Designing an antibody Fv against 5-carboxymethyl-2-hydroxymuconate Delta-isomerase

The site on this Burkholderiaceae enzyme poses a problem of mixed chemistry. Its helices and adjoining loops set acidic and basic side chains among hydrophobic ones. A binder has to cover the nonpolar patches while offering partners to the polar groups it takes out of water.

Target sequence: MPHLVIAYAQAIESEVNIAHLVDAVHQGAVDSGLFPDGYDIKTRALAYQHVRMGDTQDTFIHVTVRLLSGRNDEQKSKLTLGIVQHIRALAPRVSCVTAEAVDMNRAAYSKDVVHN

Starting Fv, with heavy (HC) and light (LC) variable domains: VH: EVQLLESGGGLVQPGGSLRLSCAASGFTFDDFLMSWVRQAPGKGLEWVSAISLTGSSTYYADSVKGRFTISRDNSKNTLYLQMNSLRAEDTAVYYCAKLDQAKLYWGQGTLVTVSS VL: DIQMTQSPSSLSASVGDRVTITCRASQSIGYNLNWYQQKPGKAPKLLIYAADRLESGVPSRFSGSGSGTDFTLTISSLQPEDFATYYCQQNSLGTSFTFGQGTKVEIK

Predicted structure:
């Protein structure tokens, strides 16, 4: 049950369609092959209004993938690289694009899902 | 230096099949999405297909869905295009392309001629 | 599906001329627009990416502009090696591409 959490500098909204960014990040996770049919990939984005990138006017997009433990470093590397590639296709002018995969403790994760 | 070397083109009859290969070197092949783009003689460029880093997701232009299959063998640094049920309108130079940060980097192309 | 329409389909120009080629997208694509140059018998070569960013090694006489739906490639002073066909390309969906039909620039 992965959660894809997109943080971005609000300034990029003038050049990046955020709905398309959410779809791109979601597709990057799908393309990894780590989340087969029946997984609920949950993708969201939040703008950061106040940003400092060292001493520059650089912008950013950062994705945290929170996933249940069990994948190895190679699988996580391909996941995060795929996400970055999908983002960069939509956001060629954003200075800094990064992604990380962070394991969630299975014993500390709970869900309740209702399908309509 | 990035090098993409297509092969497998030739003359084939309508309804026939052909498999194109693209040998990649000068970059880490399995870190990039790959694509096929074609150009009919004297005509413009037409996107054909794309494949994710691991090969788990594939994408096709409507004109080739159900007839063409893109695949990759990351252990051999090779991209493939299996073309079935070929038609005269599939006659084109087929380019292998690396997708890097929204940019396409192209191979030399291989000619496919579909004619009786 | 996003359609890309280039204008003109062809043009004739002399060395030293300023050349302008336009590309219109059927819906907004932000800055996700690249320009390629193709000479006869050769693969396309990237000139401009992200609407206005010059690819490394491309002469500064090439420039791009625009956003949303309307884009322009400009060659400020046409050189003999610039006689070629030029294509715009969008990538707003990340994995599928659409190209304009091309603009052939010929010697007058």

All structures and binding effects here are computational predictions, and none comes from experimental measurement. Numbering runs sequentially along each chain, without a standard antibody scheme. Each trial is made on the best design so far, called the reference, and is compared with it.

Trial 1. Would S to T at HC position 57, in CDR-H2, likely compromise the binder's hold on the target?

Prediction: Yes, likely compromising it. In the reference, HC S57 hydrogen bonds to target D31 and rests against it. Threonine keeps the hydroxyl but adds a methyl group, which may be hard to fit so close to the aspartate. That is only an inference, because the variant cannot be placed reliably on the target. The serine stays.

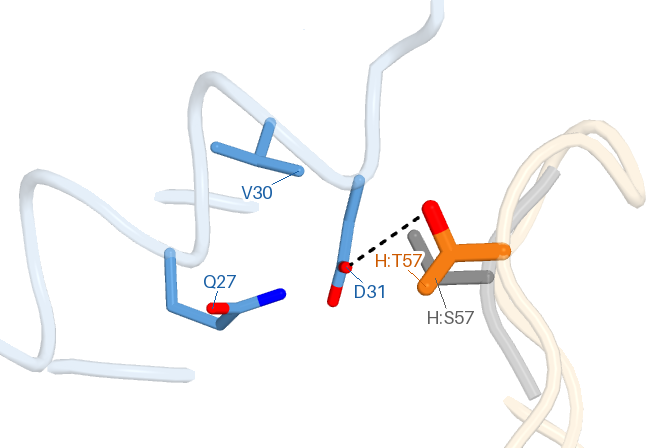
HC S to T at position 57 near target Q27, V30 and D31, with the old side chain gray, the new one orange and target residues blue. In every panel, a dashed line is a polar contact in that particular model; a bond that most other predictions lack is treated as absent in the text.

Trial 2. If A to R at LC position 50, in CDR-L2, went into the binder, would the complex be more or less stable?

Prediction: Less stable. The small LC A50 sits against target P92 and R93. Arginine would bring bulk and a positive charge next to a residue that is already positive. Either could be the trouble, but the variant's binding geometry is too uncertain to say. The reference is unchanged.

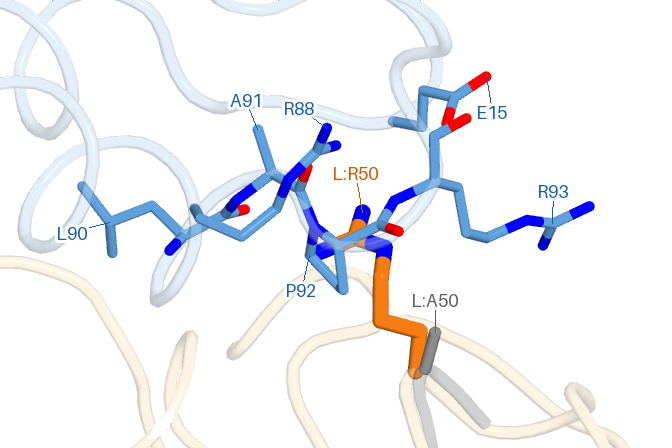
LC A to R at position 50, laid onto the earlier design's pose, near target R88, P92 and R93.

Trial 3. Could N to S at LC position 32, in CDR-L1, together with L to W at LC position 93, in CDR-L3, give the binder a tighter hold?

Prediction: Yes, a much tighter hold. LC N32 only skims target A89, L90 and P92, whereas the shorter serine hydrogen bonds to the backbone of A89. LC L93 has no lasting contact, while the broad tryptophan ring reaches target H20. Elsewhere, HC Q101 gains a backbone hydrogen bond to target Q85, and HC D30 and D31 lose theirs to target K78 and Q85, respectively.

Both new side chains plausibly help, though their shares cannot be separated. The pair is carried forward as the new reference.

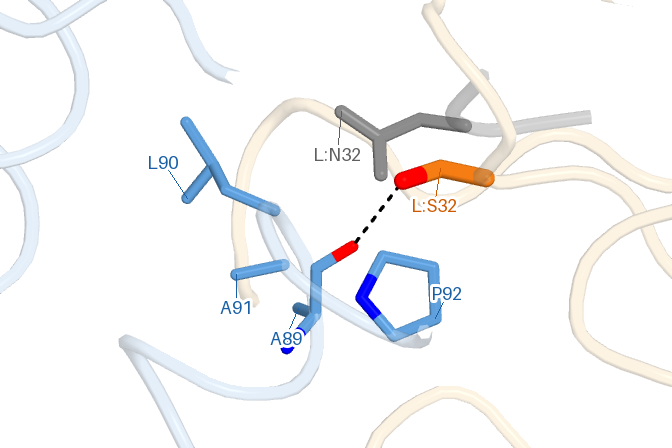
LC N to S at position 32 near target A89, L90 and P92.

Trial 4. Which direction does binding move with L to R at HC position 53, in CDR-H2, plus G to L at LC position 30, in CDR-L1?

Prediction: Sharply downward. HC L53 lies on target L81 and G82, a nonpolar patch suited to leucine, and LC G30 just grazes target E15. Arginine may place a charge on that patch near target K78, while replacing glycine may strain the LC loop. No trustworthy arrangement emerges for the variant, so either mutation could be responsible. Neither is kept.

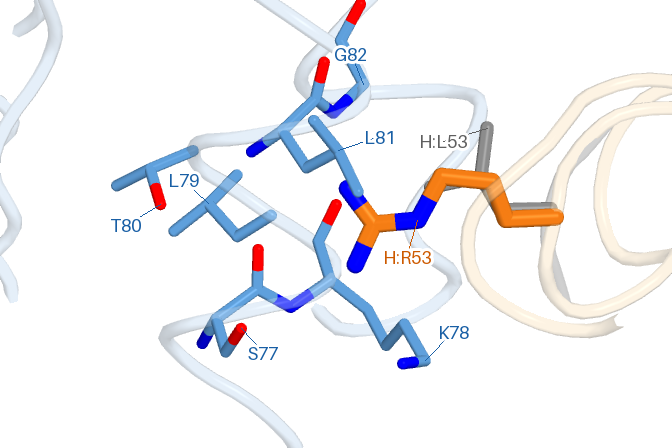
HC L to R at position 53, laid onto the earlier design's pose, near target K78, L81 and G82.

Trial 5. Would the variant with D to S at HC position 30, in CDR-H1, and S to A at HC position 56, in CDR-H2, hurt the binder's grip?

Prediction: No, it would improve it. HC D30 forms a salt bridge with target K78 but also lies near the like charge of target E74. Neutral serine keeps a hydrogen bond to K78 without that repulsion. HC S56 hydrogen bonds to the backbone of target D31 and G33, where alanine makes only faint contact. Meanwhile, the backbone hydrogen bond to target Q85 passes from HC Q101 back to HC D31.

Relief of repulsion is a possible explanation, but neither mutation is tested alone. Both enter the reference.

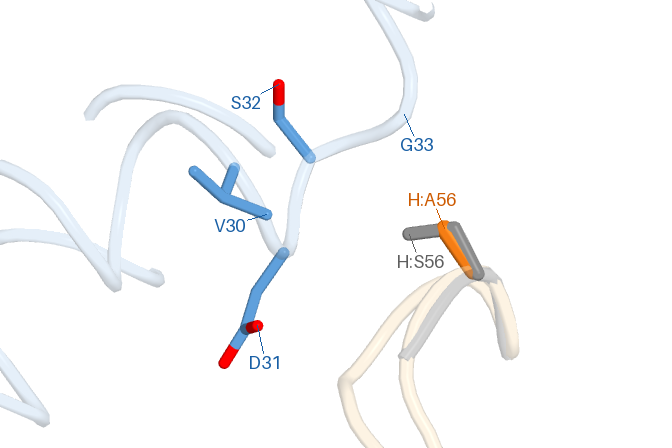
HC S to A at position 56 near target D31, S32 and G33.

Trial 6. Would Y to F at LC position 31, in CDR-L1, likely compromise the hold on the target?

Prediction: Unlikely; the hold probably stays about the same. Both rings lie against target E15 and R93. This suggests that the aromatic surface does the work and the hydroxyl adds little. The reference keeps its tyrosine.

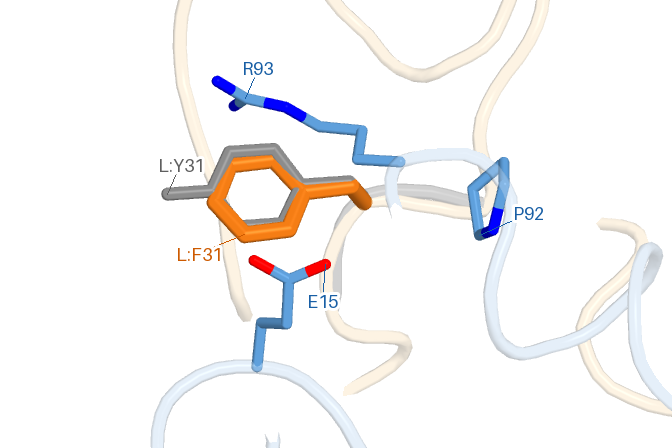
LC Y to F at position 31 near target E15, P92 and R93.

Trial 7. If G to D at LC position 30, in CDR-L1, and T to P at LC position 95, in CDR-L3, went in together, would the complex be more or less stable?

Prediction: Less stable. Where glycine hardly meets target E15, aspartate presses against it and hydrogen bonds to the backbone of target N17. LC T95 brushes target D31 and H86, while proline brushes only H86. HC L33 also gains contact with target Q85.

The added contacts do not explain the decline. Placing an acid beside E15 may carry a cost, as may the backbone restriction imposed by proline. The pair is dropped.

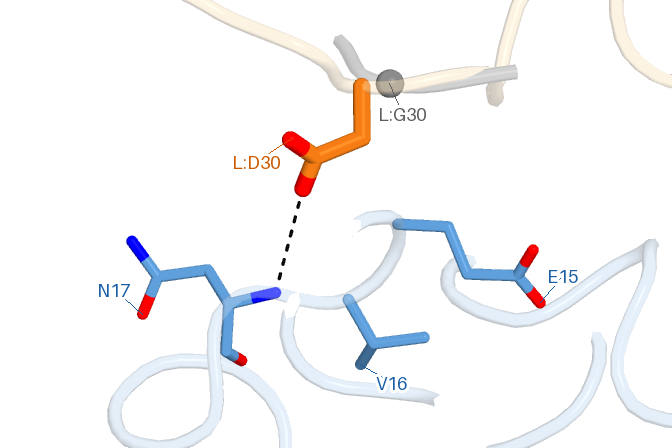
LC G to D at position 30 near target E15, V16 and N17.

Trial 8. Could S to T at LC position 32, in CDR-L1, give the binder a tighter hold?

Prediction: No, a looser hold. Threonine leans on target L90 and P92 but loses serine's hydrogen bond to the backbone of target A89. HC L33 picks up contact with target Q85. Since asparagine also lacks the bond to A89, this spot appears to favor a small, unbranched side chain with a well-aimed hydroxyl. Serine remains.

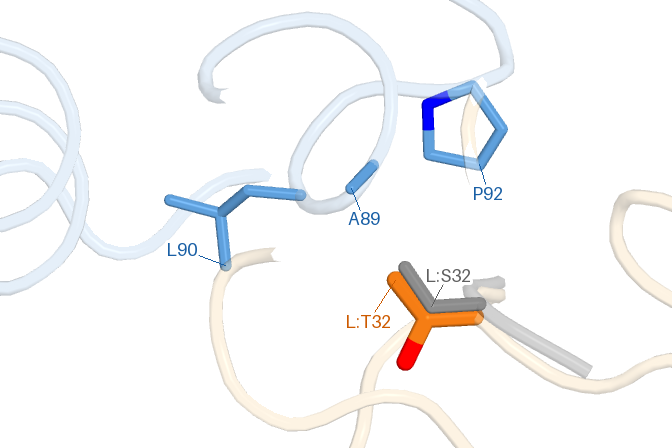
LC S to T at position 32 near target A89, L90 and P92.

Trial 9. Which direction does binding move with Y to N at LC position 31, in CDR-L1, plus A to S at LC position 50, in CDR-L2?

Prediction: Steeply downward. In the reference, LC Y31 covers target E15 and R93, and LC A50 touches target P92. Asparagine removes the ring that phenylalanine preserves, and serine puts a polar group by the nonpolar proline. Both could be costly, but the variant has no dependable docked structure to show which matters. The reference stands.

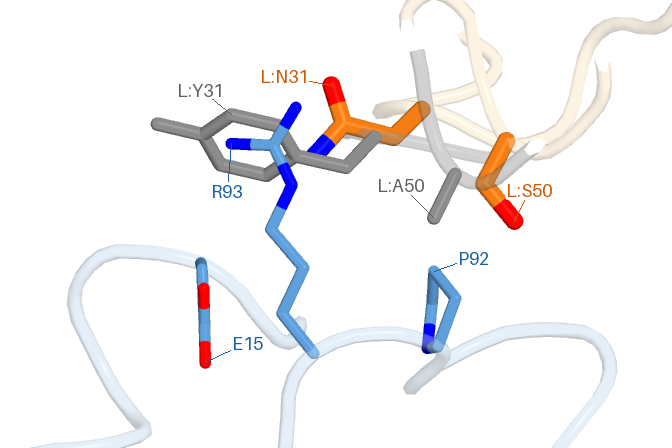
LC Y to N at position 31 and A to S at position 50 near target E15, P92 and R93.

Trial 10. Would the variant with T to A at HC position 54, in CDR-H2, hurt the binder's grip?

Prediction: Yes, it would weaken binding. HC T54 hydrogen bonds to the backbone of target D31 and packs against target K78. Alanine offers only a bond from its own backbone to D31. HC S52 and L53 form new bonds to that aspartate, although S52 loses its bond to the aspartate's backbone, and HC L33 meets target Q85.

Target K78 also loses its hydrogen bond with HC S30 and its salt bridge with HC D31. The threonine therefore seems to support its neighbors' contacts as well as making its own, and it is retained.

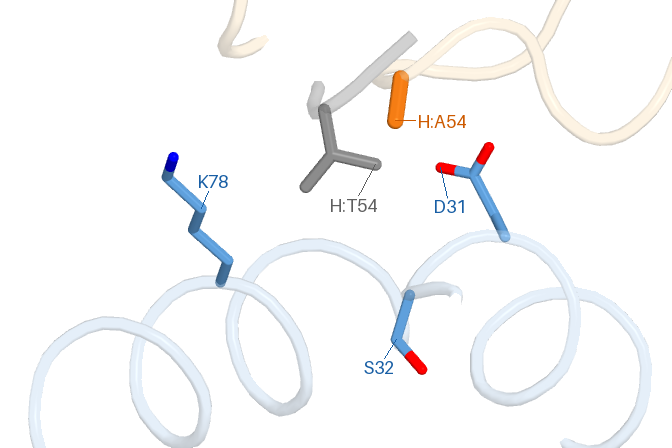
HC T to A at position 54 near target D31, S32 and K78.

Trial 11. Would D to G at HC position 31, in CDR-H1, likely compromise the hold on the target?

Prediction: Yes, likely compromising it severely. HC D31 forms a salt bridge with target K78, contacts target L81 and makes a backbone hydrogen bond to target Q85. Glycine removes the charge and side-chain packing and may loosen the loop. Those losses are a likely cause, though the variant's position on the target is unresolved. The aspartate stays.

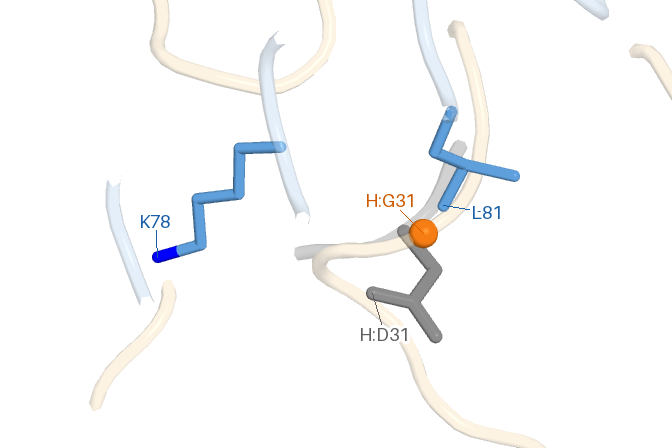
HC D to G at position 31 near target K78 and L81.

Trial 12. If A to E at LC position 50, in CDR-L2, and S to I at LC position 92, in CDR-L3, went in together, would the complex be more or less stable?

Prediction: Much less stable. LC A50 rests on target P92, and LC S92 lies at the fringe of target A89 and L90. Glutamate might seem a good partner for nearby target R93, but the variant finds no convincing fit. Every replacement tried for A50 is larger and more polar, which hints that a small nonpolar group suits it. Here, however, the branched isoleucine could equally be responsible. Both mutations are discarded.

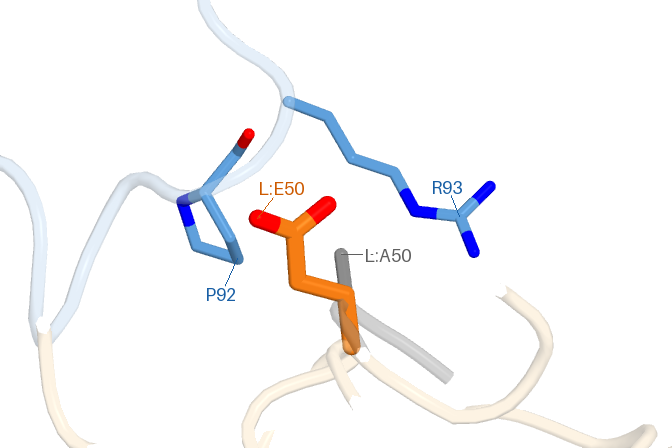
LC A to E at position 50 near target P92 and R93.

Trial 13. Could S to N at HC position 30, in CDR-H1, with Y to F at HC position 59, in CDR-H2, give the binder a tighter hold?

Prediction: No, a far looser hold. Asparagine loses serine's hydrogen bond to target K78. Phenylalanine lacks the hydroxyl through which HC Y59 bonds to target Q27 and D31, and it scarcely reaches Q27. HC S52 and LC S32 also lose their bonds to the target backbone, and HC T54 leaves K78.

New packing by HC A56 on target D31 and LC A50 on target R93 apparently cannot compensate. Unlike the hydroxyl of LC Y31, that of HC Y59 has clear partners, but the paired mutations leave its share of the loss uncertain. Neither is adopted.

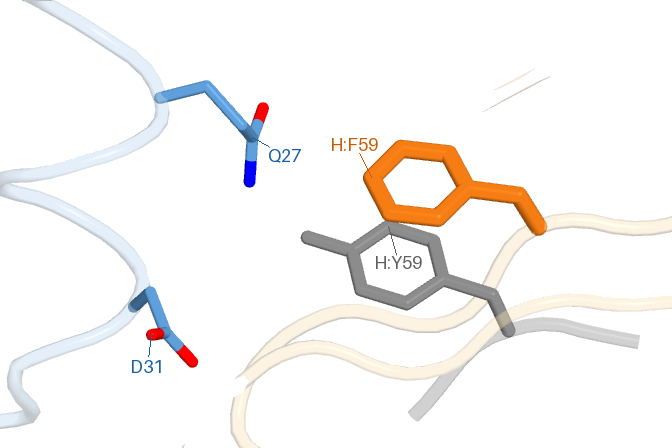
HC Y to F at position 59 near target Q27 and D31.

Trial 14. Which direction does binding move with S to R at HC position 57, in CDR-H2, plus T to I at LC position 95, in CDR-L3?

Prediction: Downward. Arginine lies against target V30 and D31 without forming a salt bridge, and serine's hydrogen bond to D31 disappears. Isoleucine turns threonine's glancing contacts into packing on target Q27 and H86. HC Y59 gains packing on D31 and LC S32 bonds to the backbone of target L90, but HC T54 loses its bond to the backbone of D31.

Together with trial 1, this suggests that larger residues at HC 57 disturb the bonds around D31, although isoleucine may contribute. The reference is unchanged.

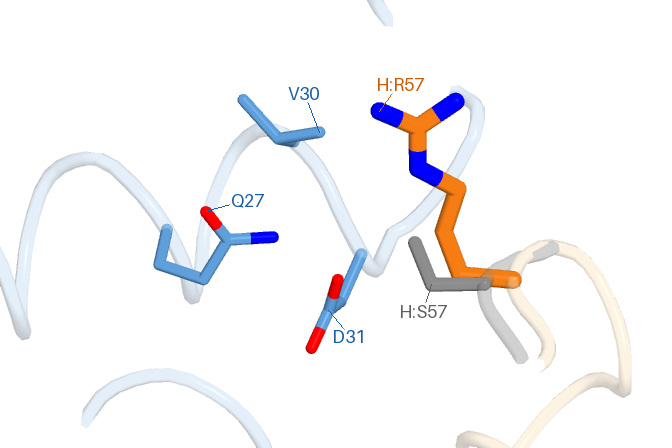
HC S to R at position 57 near target Q27, V30 and D31.

Trial 15. Would the variant with S to Y at LC position 92, in CDR-L3, hurt the binder's grip?

Prediction: No, it would improve it. Serine hardly reaches target A89 and L90. Tyrosine packs against target H20 and L90, hydrogen bonds to H20 and makes a backbone-to-backbone bond with L90. Neighboring LC W93 also gains contact with L90. A flat ring with a polar tip seems well matched to this histidine and leucine patch, and the mutation is kept.

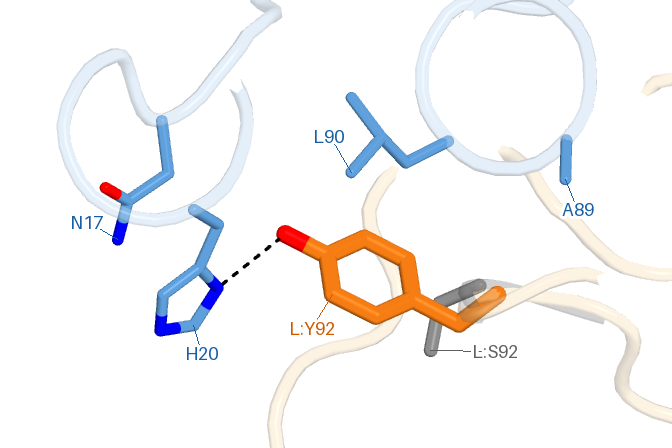
LC S to Y at position 92 near target H20, A89 and L90.

The design from trial 15 is the best overall, with a confidently modelled interface and predicted binding far better than the start. It carries HC S30 and A56 and LC S32, Y92 and W93.

Final sequence: VH: EVQLLESGGGLVQPGGSLRLSCAASGFTFSDFLMSWVRQAPGKGLEWVSAISLTGASTYYADSVKGRFTISRDNSKNTLYLQMNSLRAEDTAVYYCAKLDQAKLYWGQGTLVTVSS VL: DIQMTQSPSSLSASVGDRVTITCRASQSIGYSLNWYQQKPGKAPKLLIYAADRLESGVPSRFSGSGSGTDFTLTISSLQPEDFATYYCQQNYWGTSFTFGQGTKVEIK

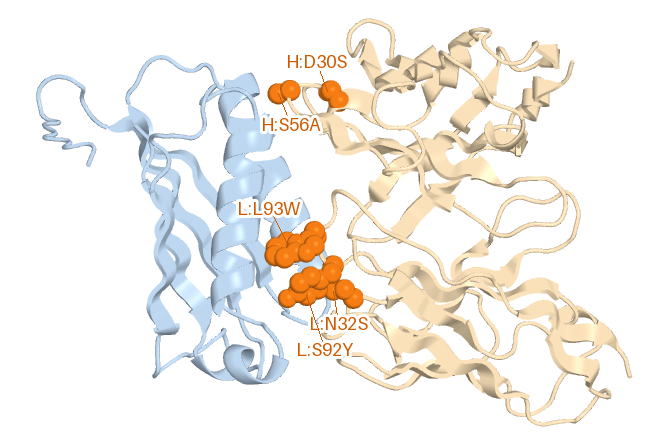
The whole final complex, with the target pale blue, the binder pale orange and side chains that differ from the start shown as orange spheres.

On the HC side, the predictions favor hydroxyl groups around target D31 and Q27, supplied by S52, T54, S57 and Y59. They also favor an acid at HC 31 for target K78 and a nonpolar residue such as HC L53 against target L81. Neutral serine at HC 30, near target E74, is favored in combination with HC A56.

On the LC side, they favor aromatic Y92 and W93 over target H20 and L90, serine at 32 for the backbone of target A89, an aromatic ring at 31 against target E15 and R93, and alanine at 50 beside target P92.

The predictions argue against enlarging HC S57, LC S32 or LC A50, and against trimming HC D31 or T54. With less certainty, they discourage removing the hydroxyl of HC Y59 or the ring of LC Y31, replacing LC G30 or T95, and putting a charge at HC 53. Added contact alone is a poor guide, especially when it comes at the expense of an existing hydrogen bond.